The target is a nuclear transport factor 2 domain-containing protein from Helotiales. Its binding site combines hydrophobic residues, mostly on helices, with acidic loop residues and the end of the chain.

Target sequence: MGVPKDTTRNATEAFVLEFHATADSLTTDGLEKFYGKNAILRFGNEEEVKGVDGIRKFFEGVFPLLKSMKHELVDVDRIGNKIYQSVFITYVVKDDPEEREIKIPVLGKMFLIQDGEEEGKMSRFEVFANPSEVFARIEDVLNMA

Starting antibody Fv: VH: QVQLVQSGGGLVKPGGSLRLSCAASGFTFSKYRASWIRQAPGKGLEWVSDISASGKRIEYADFVKGRLTISRDNVKNSMYLHMNSLRVEDTAVYYCARRQRSNAVWGQGTLVTVSA VL: EIVMTQSPGTLSLSPGETATLSCRASQMYFFAKPAWYQQRRGQAPRLLIYGNSELATDTPDRFRGSGSGTDFILTISRLEPEDFAVYYCQYGGFYQLTFGQGTKLEIK

Predicted complex (target, then binder):
């Protein structure tokens, strides 16, 4: 007889995987499923992006530069209202003649809304990553003759 | 030594057409993105269009609405702005500029006047 | 479409003083950095600062770019007579770049 599984961990992993799949679609449709109206995004060393509409605009500036993005979940933990996720993200830059895959280690920290109409959505999402290799490749591709 | 030399401006009636030219010298133009930027009399700088080094990727400001078309001829080290259906509000000095991250090399500017 | 707002519209100072020019973007682009341009009367614009804080070729070190996110600042120390001109910030994504409306720096 095996040990009972922690259903909270399974639900947490399912939420994170669905979030990743939404991001991997390279569209901003469905952001409101995950982000509260007044959510704050902090990506890498960039300044905070305020509100779900601001977050949408932020990603609309990035997603068209990519051919593909693929999250691979390494580990996930929930502690109270926070979810910590360790992932690798593999990027391919749009119009890259080499279709070079760029794999970045990323840590994400989600802060969940604990009550009210938006309970279970993020009030804040912090992304710890160095995306410089991806953006250097974007610039190279744009300057190719 | 490194320069962009512009030509092709002038006076045109509303609804008219012009072609602006920008010729590069002193560097390999085909290795760089390029921009058109305009400045109406007494006003600020306004980005018009960008073209990639190969010419395969082109972006326009929203106000262009298909009336202005950027192109390049890397054999002639030149870039063009084809202007159609011109309006009085298109009256401006038009600059071409070489782009990498930012616009480091600028042409001298070409005046386009659209007047009835 | 992004809107770049510069302030003040006009700044009146004397040589030797320090000028502080502000620029704000209406949205943040991922991994984007502003540039600053100087335009003297009757001349084409000239690049001063790129990558937020990097001096362009021949830019005197009295020019300094700073700020982050959507709020950017150009500081000009020990103003020289040739520094009285119009200044534009420029910001945007990898394709579209938008200029601010300009700040005129004039002699008091």
């Amino acid at each position: 007889m095996g040990v009972p599984k922690d259903t909270t961990r399974n639900a947490t992993e399912a939420f994170v995987l669905e979030f990743h799949a939404t991001a991997d679609s390279l569209t901003t449709d469905g952001l409101e499923k995950f982000y509260g109206k007044n959510a704050i995004l902090r990506f890498g060393n960039e300044e905070e992006v305020k509100g779900v509409d601001g977050i949408r605009k932020f990603f609309e500036g990035v997603f068209p530069l990519l051919k593909s993005m693929k999250h691979e979940l390494v580990d996930v933990d929930r502690i109270g209202n926070k979810i910590y996720q360790s992932v690798f993200i593999t990027y391919v830059v749009k119009d890259d003649p080499e279709e070079r895959e760029i794999k970045i280690p990323v840590l994400g920290k989600m802060f969940l809304i604990q009550d009210g109409e938006e309970e279970g959505k993020m009030s804040r999402f912090e992304v710890f990553a160095n995306p410089s290799e991806v953006f250097a490749r974007i610039e190279d591709v744009l300057n190719m003759a | 030594q490194v320069q962009l030399v512009q030509s092709g401006g002038g006076l045109v009636k509303p609804g008219g057409s012009l072609r602006l030219s920008c010729a590069a010298s002193g560097f390999t133009f085909s290795k760089y993105r390029a921009s058109w930027i305009r400045q109406a009399p007494g006003k600020g700088l306004e980005w018009v269009s960008d073209i990639s080094a190969s010419g395969k990727r082109i972006e326009y400001a929203d106000f262009v609405k298909g009336r202005l078309t950027i192109s390049r001829d890397n054999v002639k080290n030149s870039m063009y702005l084809h202007m159609n259906s011109l309006r009085v509000e298109d009256t401006a000095v038009y600059y071409c500029a070489r782009r990498q991250r930012s616009n480091a090399v600028w042409g001298q500017g070409t005046l386009v006047t659209v007047s009835a | 479409e992004i809107v770049m707002t510069q302030s003040p519209g006009t700044l009146s100072l004397s040589p030797g003083e320090t000028a502080t020019l502000s620029c704000r973007a209406s949205q943040m682009y991922f991994f984007a950095k502003p540039a600053w341009y100087q335009q003297r009367r009757g001349q084409a614009p000239r690049l001063l600062i790129y990558g937020n804080s990097e001096l362009a070729t021949d830019t005197p070190d009295r020019f300094r770019g700073s700020g982050s996110g959507t709020d950017f600042i150009l500081t000009i120390s020990r103003l020289e007579p040739e520094d009285f001109a119009v200044y534009y910030c420029q910001y945007g994504g990898f394709y579209q770049l938008t200029f601010g409306q300009g700040t005129k720096l004039e002699i008091k």

H: and L: mark the antibody's heavy and light chains, each numbered sequentially, while unprefixed residues belong to the target. Each mutant is compared with the parent, the best design so far. All structures and binding effects are computed, not measured.

## Mutant 1

L:F31 in CDR-L1 touches S132 and F135, while L:F94 in CDR-L3 lies against L65, F135, I138, E139 and L142. Would L:F31L + L:F94W disrupt binding?

Result: Yes, predicted binding is weaker. No reliable pose emerges, so contacts cannot explain the loss.

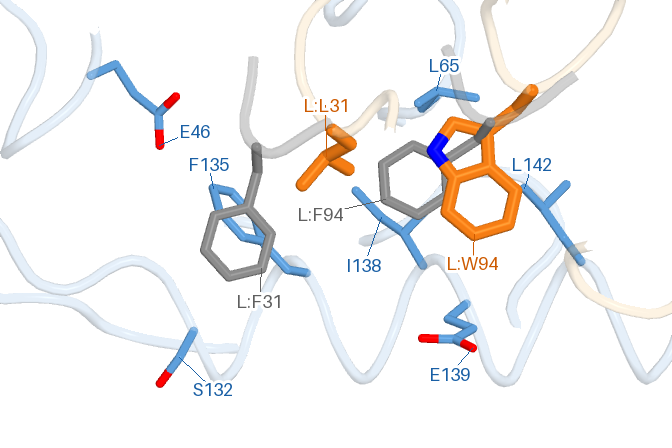
L:F31L + L:F94W near L65, F135 and L142, with old side chains gray, new ones orange and target residues blue. Each close-up shows one of several predicted models, with close polar atoms joined by dashes; only those that persist from model to model count as bonds in the text.

## Mutant 2

H:R101 in CDR-H3 grazes E139. Might H:R101Y bind more poorly?

Result: Yes, poorer binding is expected. The pose is uncertain, but losing a positive charge near acidic E139 may matter.

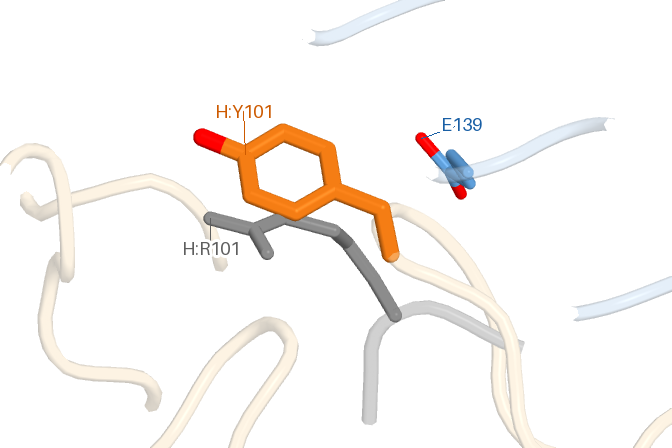
H:R101Y beside E139.

## Mutant 3

H:Q100 in CDR-H3 just reaches E139, and L:F31 touches S132 and F135. What is the expected effect of H:Q100R + L:F31N?

Result: It should enhance binding, and this becomes the parent. H:R100 rests against N143, while L:N31 retains F135. Arginine's longer reach may help, though neither mutation is tested alone.

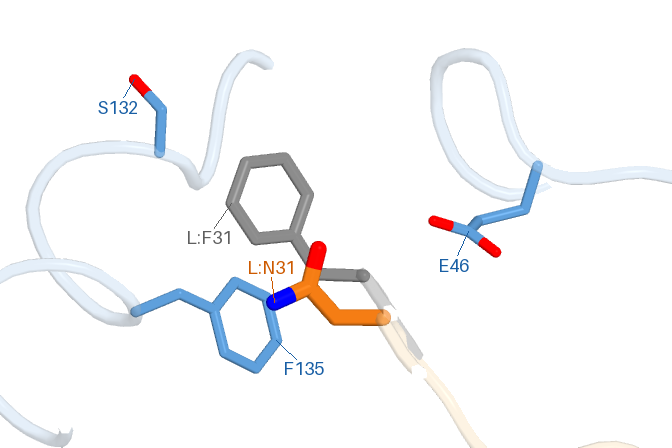
L:F31N near E46, S132 and F135.

## Mutant 4

H:R57 in CDR-H2 sits near the similarly charged K94, and H:R101 touches E139. L:F30 in CDR-L1 contacts F43, E46, F58, V62, P131 and F135. How does H:R57I + H:R101Y + L:F30Y change binding?

Result: It sharply erodes predicted binding. H:I57 reaches L142 and H:Y101 keeps E139. L:Y30 keeps its neighbors but loses a backbone hydrogen bond with F58. Its hydroxyl may suit this oily pocket poorly, though H:R101Y is already unfavorable alone.

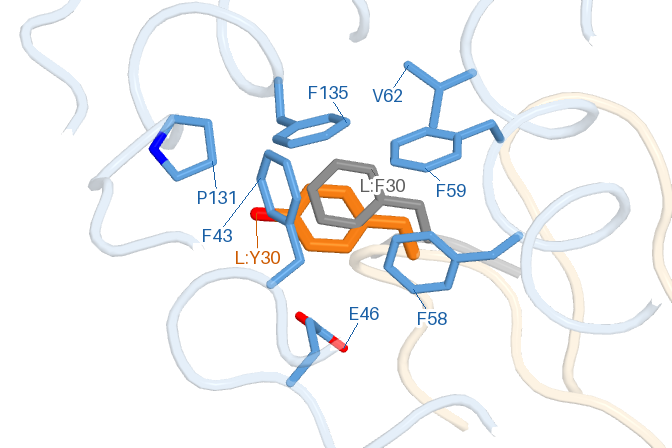
L:F30Y among F43, F58, V62 and F135.

## Mutant 5

The parent still has L:F30 in that pocket, bonded to the F58 backbone. Would L:F30M disrupt binding?

Result: No, predicted binding improves, and the mutation is kept. L:M30 gains F59, gives up E46 and P131, and preserves the backbone bond. Flexible methionine probably fits among the aromatic rings better than rigid phenylalanine. Elsewhere, L:Y95 loses L65.

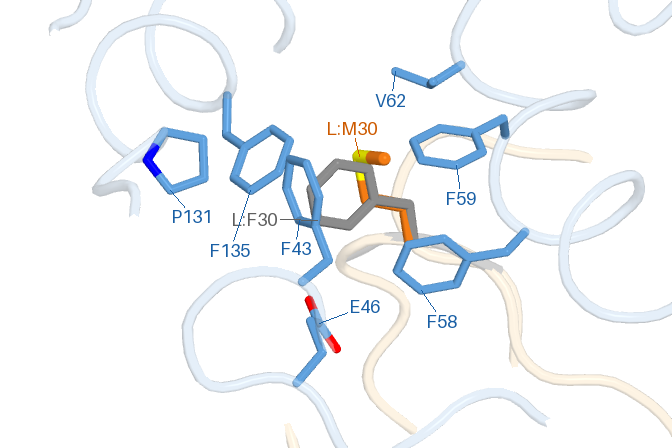
L:F30M among F43, F58, F59 and F135.

## Mutant 6

H:K31 in CDR-H1 brushes N143, and H:R57 now contacts L65 and L142. Might H:K31L + H:R57Y bind more poorly?

Result: Yes, much poorer binding is expected. Both positions keep their contacts. H:R33 gains a salt bridge with E139, and L:Y95 trades G61 for L65. These shifts do not explain the drop, but removing two positive charges near an acidic site might.

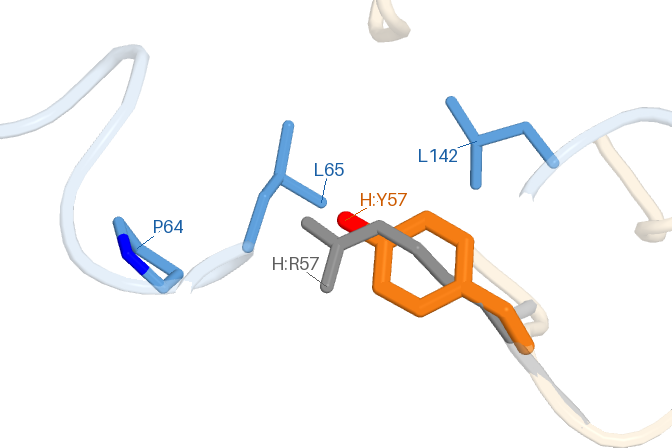
H:R57Y near P64, L65 and L142.

## Mutant 7

L:M30 occupies the aromatic pocket, while L:N31 touches F135 and makes a backbone hydrogen bond to E46. What should we expect from L:M30L + L:N31Y?

Result: Binding should diminish. L:L30 keeps the pocket contacts and adds E46, while L:Y31 keeps F135 but loses the hydrogen bond. Branched leucine or bulky tyrosine may fit less comfortably.

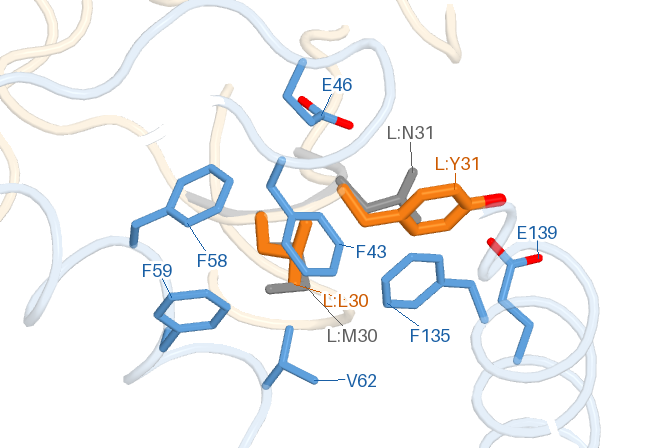
L:M30L + L:N31Y near E46, F58 and F135.

## Mutant 8

H:R33 in CDR-H1 contacts L142 and N143. In CDR-L3, L:Y95 touches G61 and L:Q96 has no stable partner. How does H:R33Q + L:Y95R + L:Q96W change binding?

Result: It boosts predicted binding, and all three carry forward. H:Q33 keeps L142 and makes a backbone hydrogen bond to N143. L:R95 bonds to the E60 backbone and lies along G61, P64 and L65, while L:W96 covers E60 and G61. Glycine lacks a side chain, which may let these large residues settle close to the helix. Their separate contributions are unknown.

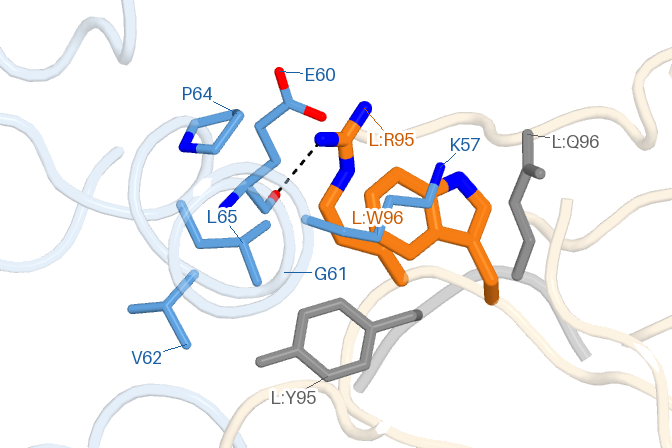
L:Y95R + L:Q96W along E60, G61, P64 and L65.

## Mutant 9

H:S52 in CDR-H2 touches L142, and L:Q27 in CDR-L1 touches K57. Would H:S52E + L:Q27E disrupt binding?

Result: Yes, modelled binding weakens. L:E27 forms a salt bridge with K57, but H:E52 sits near acidic D95, and H:R57 loses L142. Repulsion and lost packing may outweigh the new bridge.

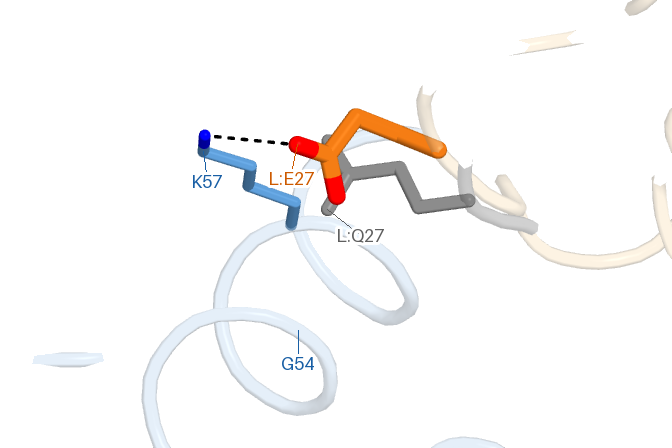
L:Q27E near G54 and K57.

## Mutant 10

H:S54 in CDR-H2 touches A145 and shares a backbone hydrogen bond with M144. L:M30 fills its pocket, and L:F94 contacts V62, L65, F135, I138 and L142. Might H:S54N + L:M30R + L:F94Y bind more poorly?

Result: Yes, far poorer binding is expected, with no dependable pose. Burying arginine's charge among phenylalanines is a plausible cause, though the other mutations may contribute.

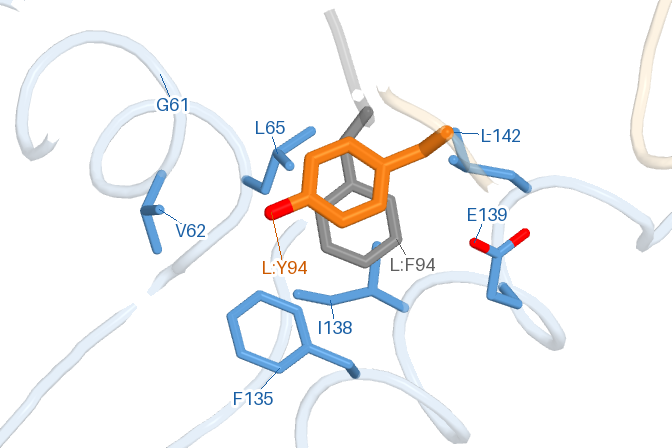
L:F94Y among L65, F135, I138 and L142.

## Mutant 11

L:N31 still touches F135 and bonds to E46. What is the expected effect of L:N31R?

Result: Predicted binding is about the same, so the parent stays. L:R31 keeps F135 but loses the hydrogen bond, suggesting that this bond is dispensable and does not by itself explain mutant 7.

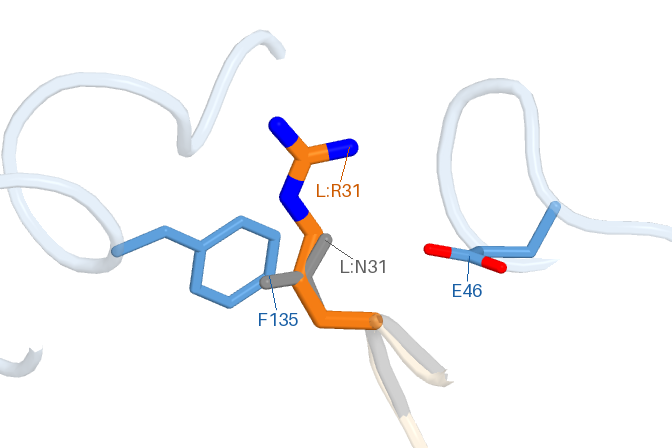
L:N31R near E46 and F135.

## Mutant 12

H:Q33 touches L142 and bonds to N143, which H:R99 in CDR-H3 only skims. How does H:Q33D + H:R99V change binding?

Result: It severely erodes computed binding. H:D33 retains only a glancing contact with N143, H:V99 has no lasting contact, and H:S54 loses A145. Although H:R101 gains a bond to N143, lost packing and a more negative charge probably dominate.

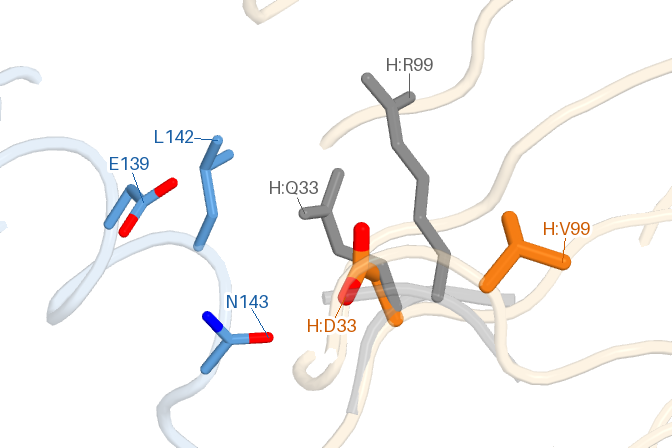
H:Q33D + H:R99V near E139, L142 and N143.

## Mutant 13

In CDR-H2, H:S54 engages M144 and A145, and H:K56 touches D95. Would H:S54A + H:K56I disrupt binding?

Result: No, predicted binding looks undisturbed, and the parent is retained. These contacts all persist. The M144 bond runs between backbones, which likely explains why the serine hydroxyl can go.

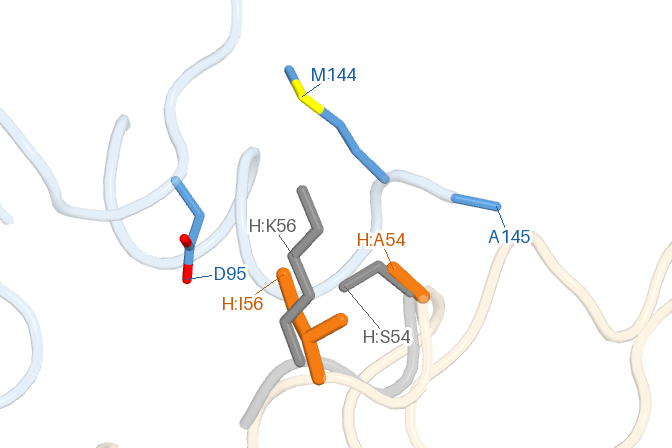
H:S54A + H:K56I near D95, M144 and A145.

## Mutant 14

H:Y32 in CDR-H1 hardly reaches N143. Might H:Y32N bind more poorly?

Result: No, binding should be similar, and the parent stays. H:N32 is equally peripheral, so the ring probably contributes little.

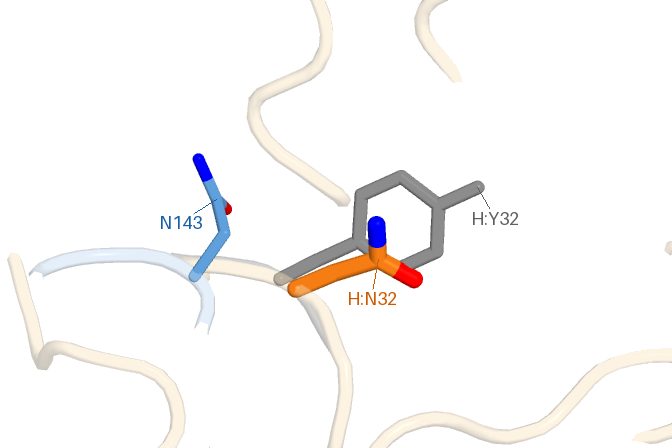
H:Y32N beside N143.

## Mutant 15

H:A53 in CDR-H2 shares a backbone hydrogen bond with L142 and touches N143 and M144. H:R57 contacts L65 and L142 near K94, while L:Y29 in CDR-L1 grazes E46, K57 and F58. What should we expect from H:A53R + H:R57Y + L:Y29F?

Result: Binding should diminish greatly. H:R53 bonds to the N143 and M144 backbones, H:Y57 bonds to D95 and the K94 backbone, and L:F29 meets K57. However, the L142 backbone bond disappears, H:Q33 and H:S52 lose L142, and H:Q33 loses its N143 bond. The larger residues may displace a snug heavy-chain fit.

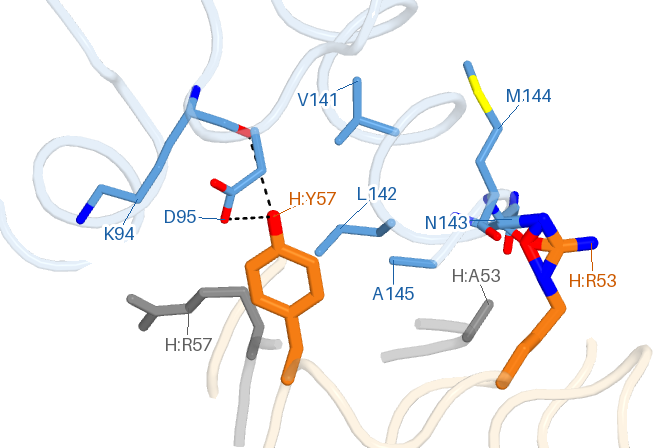
H:A53R + H:R57Y near K94, D95, L142 and M144.

## Mutant 16

H:R57 still touches L65 and L142 near K94, while L:P34 in CDR-L1 has no consistent target contact. How does H:R57N + L:P34S change binding?

Result: It boosts predicted binding, and both mutations are kept. H:N57 retains L142, loses L65 and places no charge near K94. L:S34 remains off the interface. Reduced repulsion, a more relaxed loop or both could account for the gain.

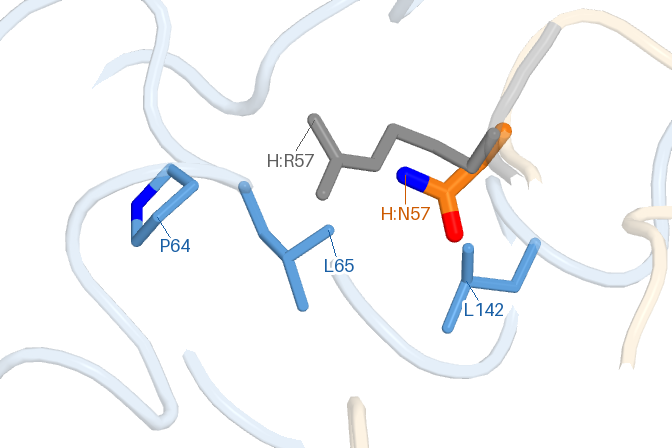
H:R57N near P64, L65 and L142.

## What the target favors

Mutant 16 is the best design, with a confidently modelled interface and far better predicted binding than the start. It carries H:R33Q + H:R57N + H:Q100R + L:F30M + L:F31N + L:P34S + L:Y95R + L:Q96W.

Final sequence: VH: QVQLVQSGGGLVKPGGSLRLSCAASGFTFSKYQASWIRQAPGKGLEWVSDISASGKNIEYADFVKGRLTISRDNVKNSMYLHMNSLRVEDTAVYYCARRRRSNAVWGQGTLVTVSA VL: EIVMTQSPGTLSLSPGETATLSCRASQMYMNAKSAWYQQRRGQAPRLLIYGNSELATDTPDRFRGSGSGTDFILTISRLEPEDFAVYYCQYGGFRWLTFGQGTKLEIK

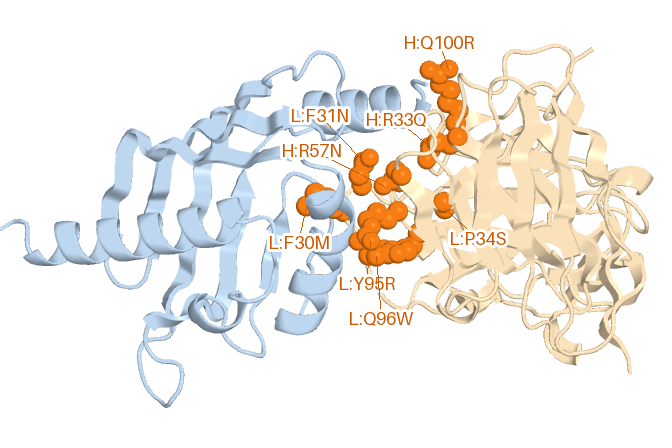
The final complex, with the target pale blue, the binder pale orange and mutated side chains as orange spheres.

The predictions favor two hydrophobic anchors: flexible L:M30 among F43, F58, F59, V62 and F135, and aromatic L:F94 against L65, F135, I138 and L142. Beside them, long L:R95 and broad L:W96 cover the helix around G61. Only the methionine's benefit is shown in isolation.

On the heavy chain, they favor small residues at H:52 to H:54 and neutral polar ones at H:33 and H:57, holding L142 through A145 by close packing and backbone hydrogen bonds. Arginines suit H:100 near N143 and H:101 near E139. Some variation is tolerated at H:32, H:54, H:56 and L:31.

The predictions disfavor tyrosine at H:101. With less certainty, because these mutations come in combinations, they also argue against polar groups in the L:30 pocket, larger rings at L:94, acids at H:33 or H:52, bulk at H:53, and isoleucine or tyrosine at H:57.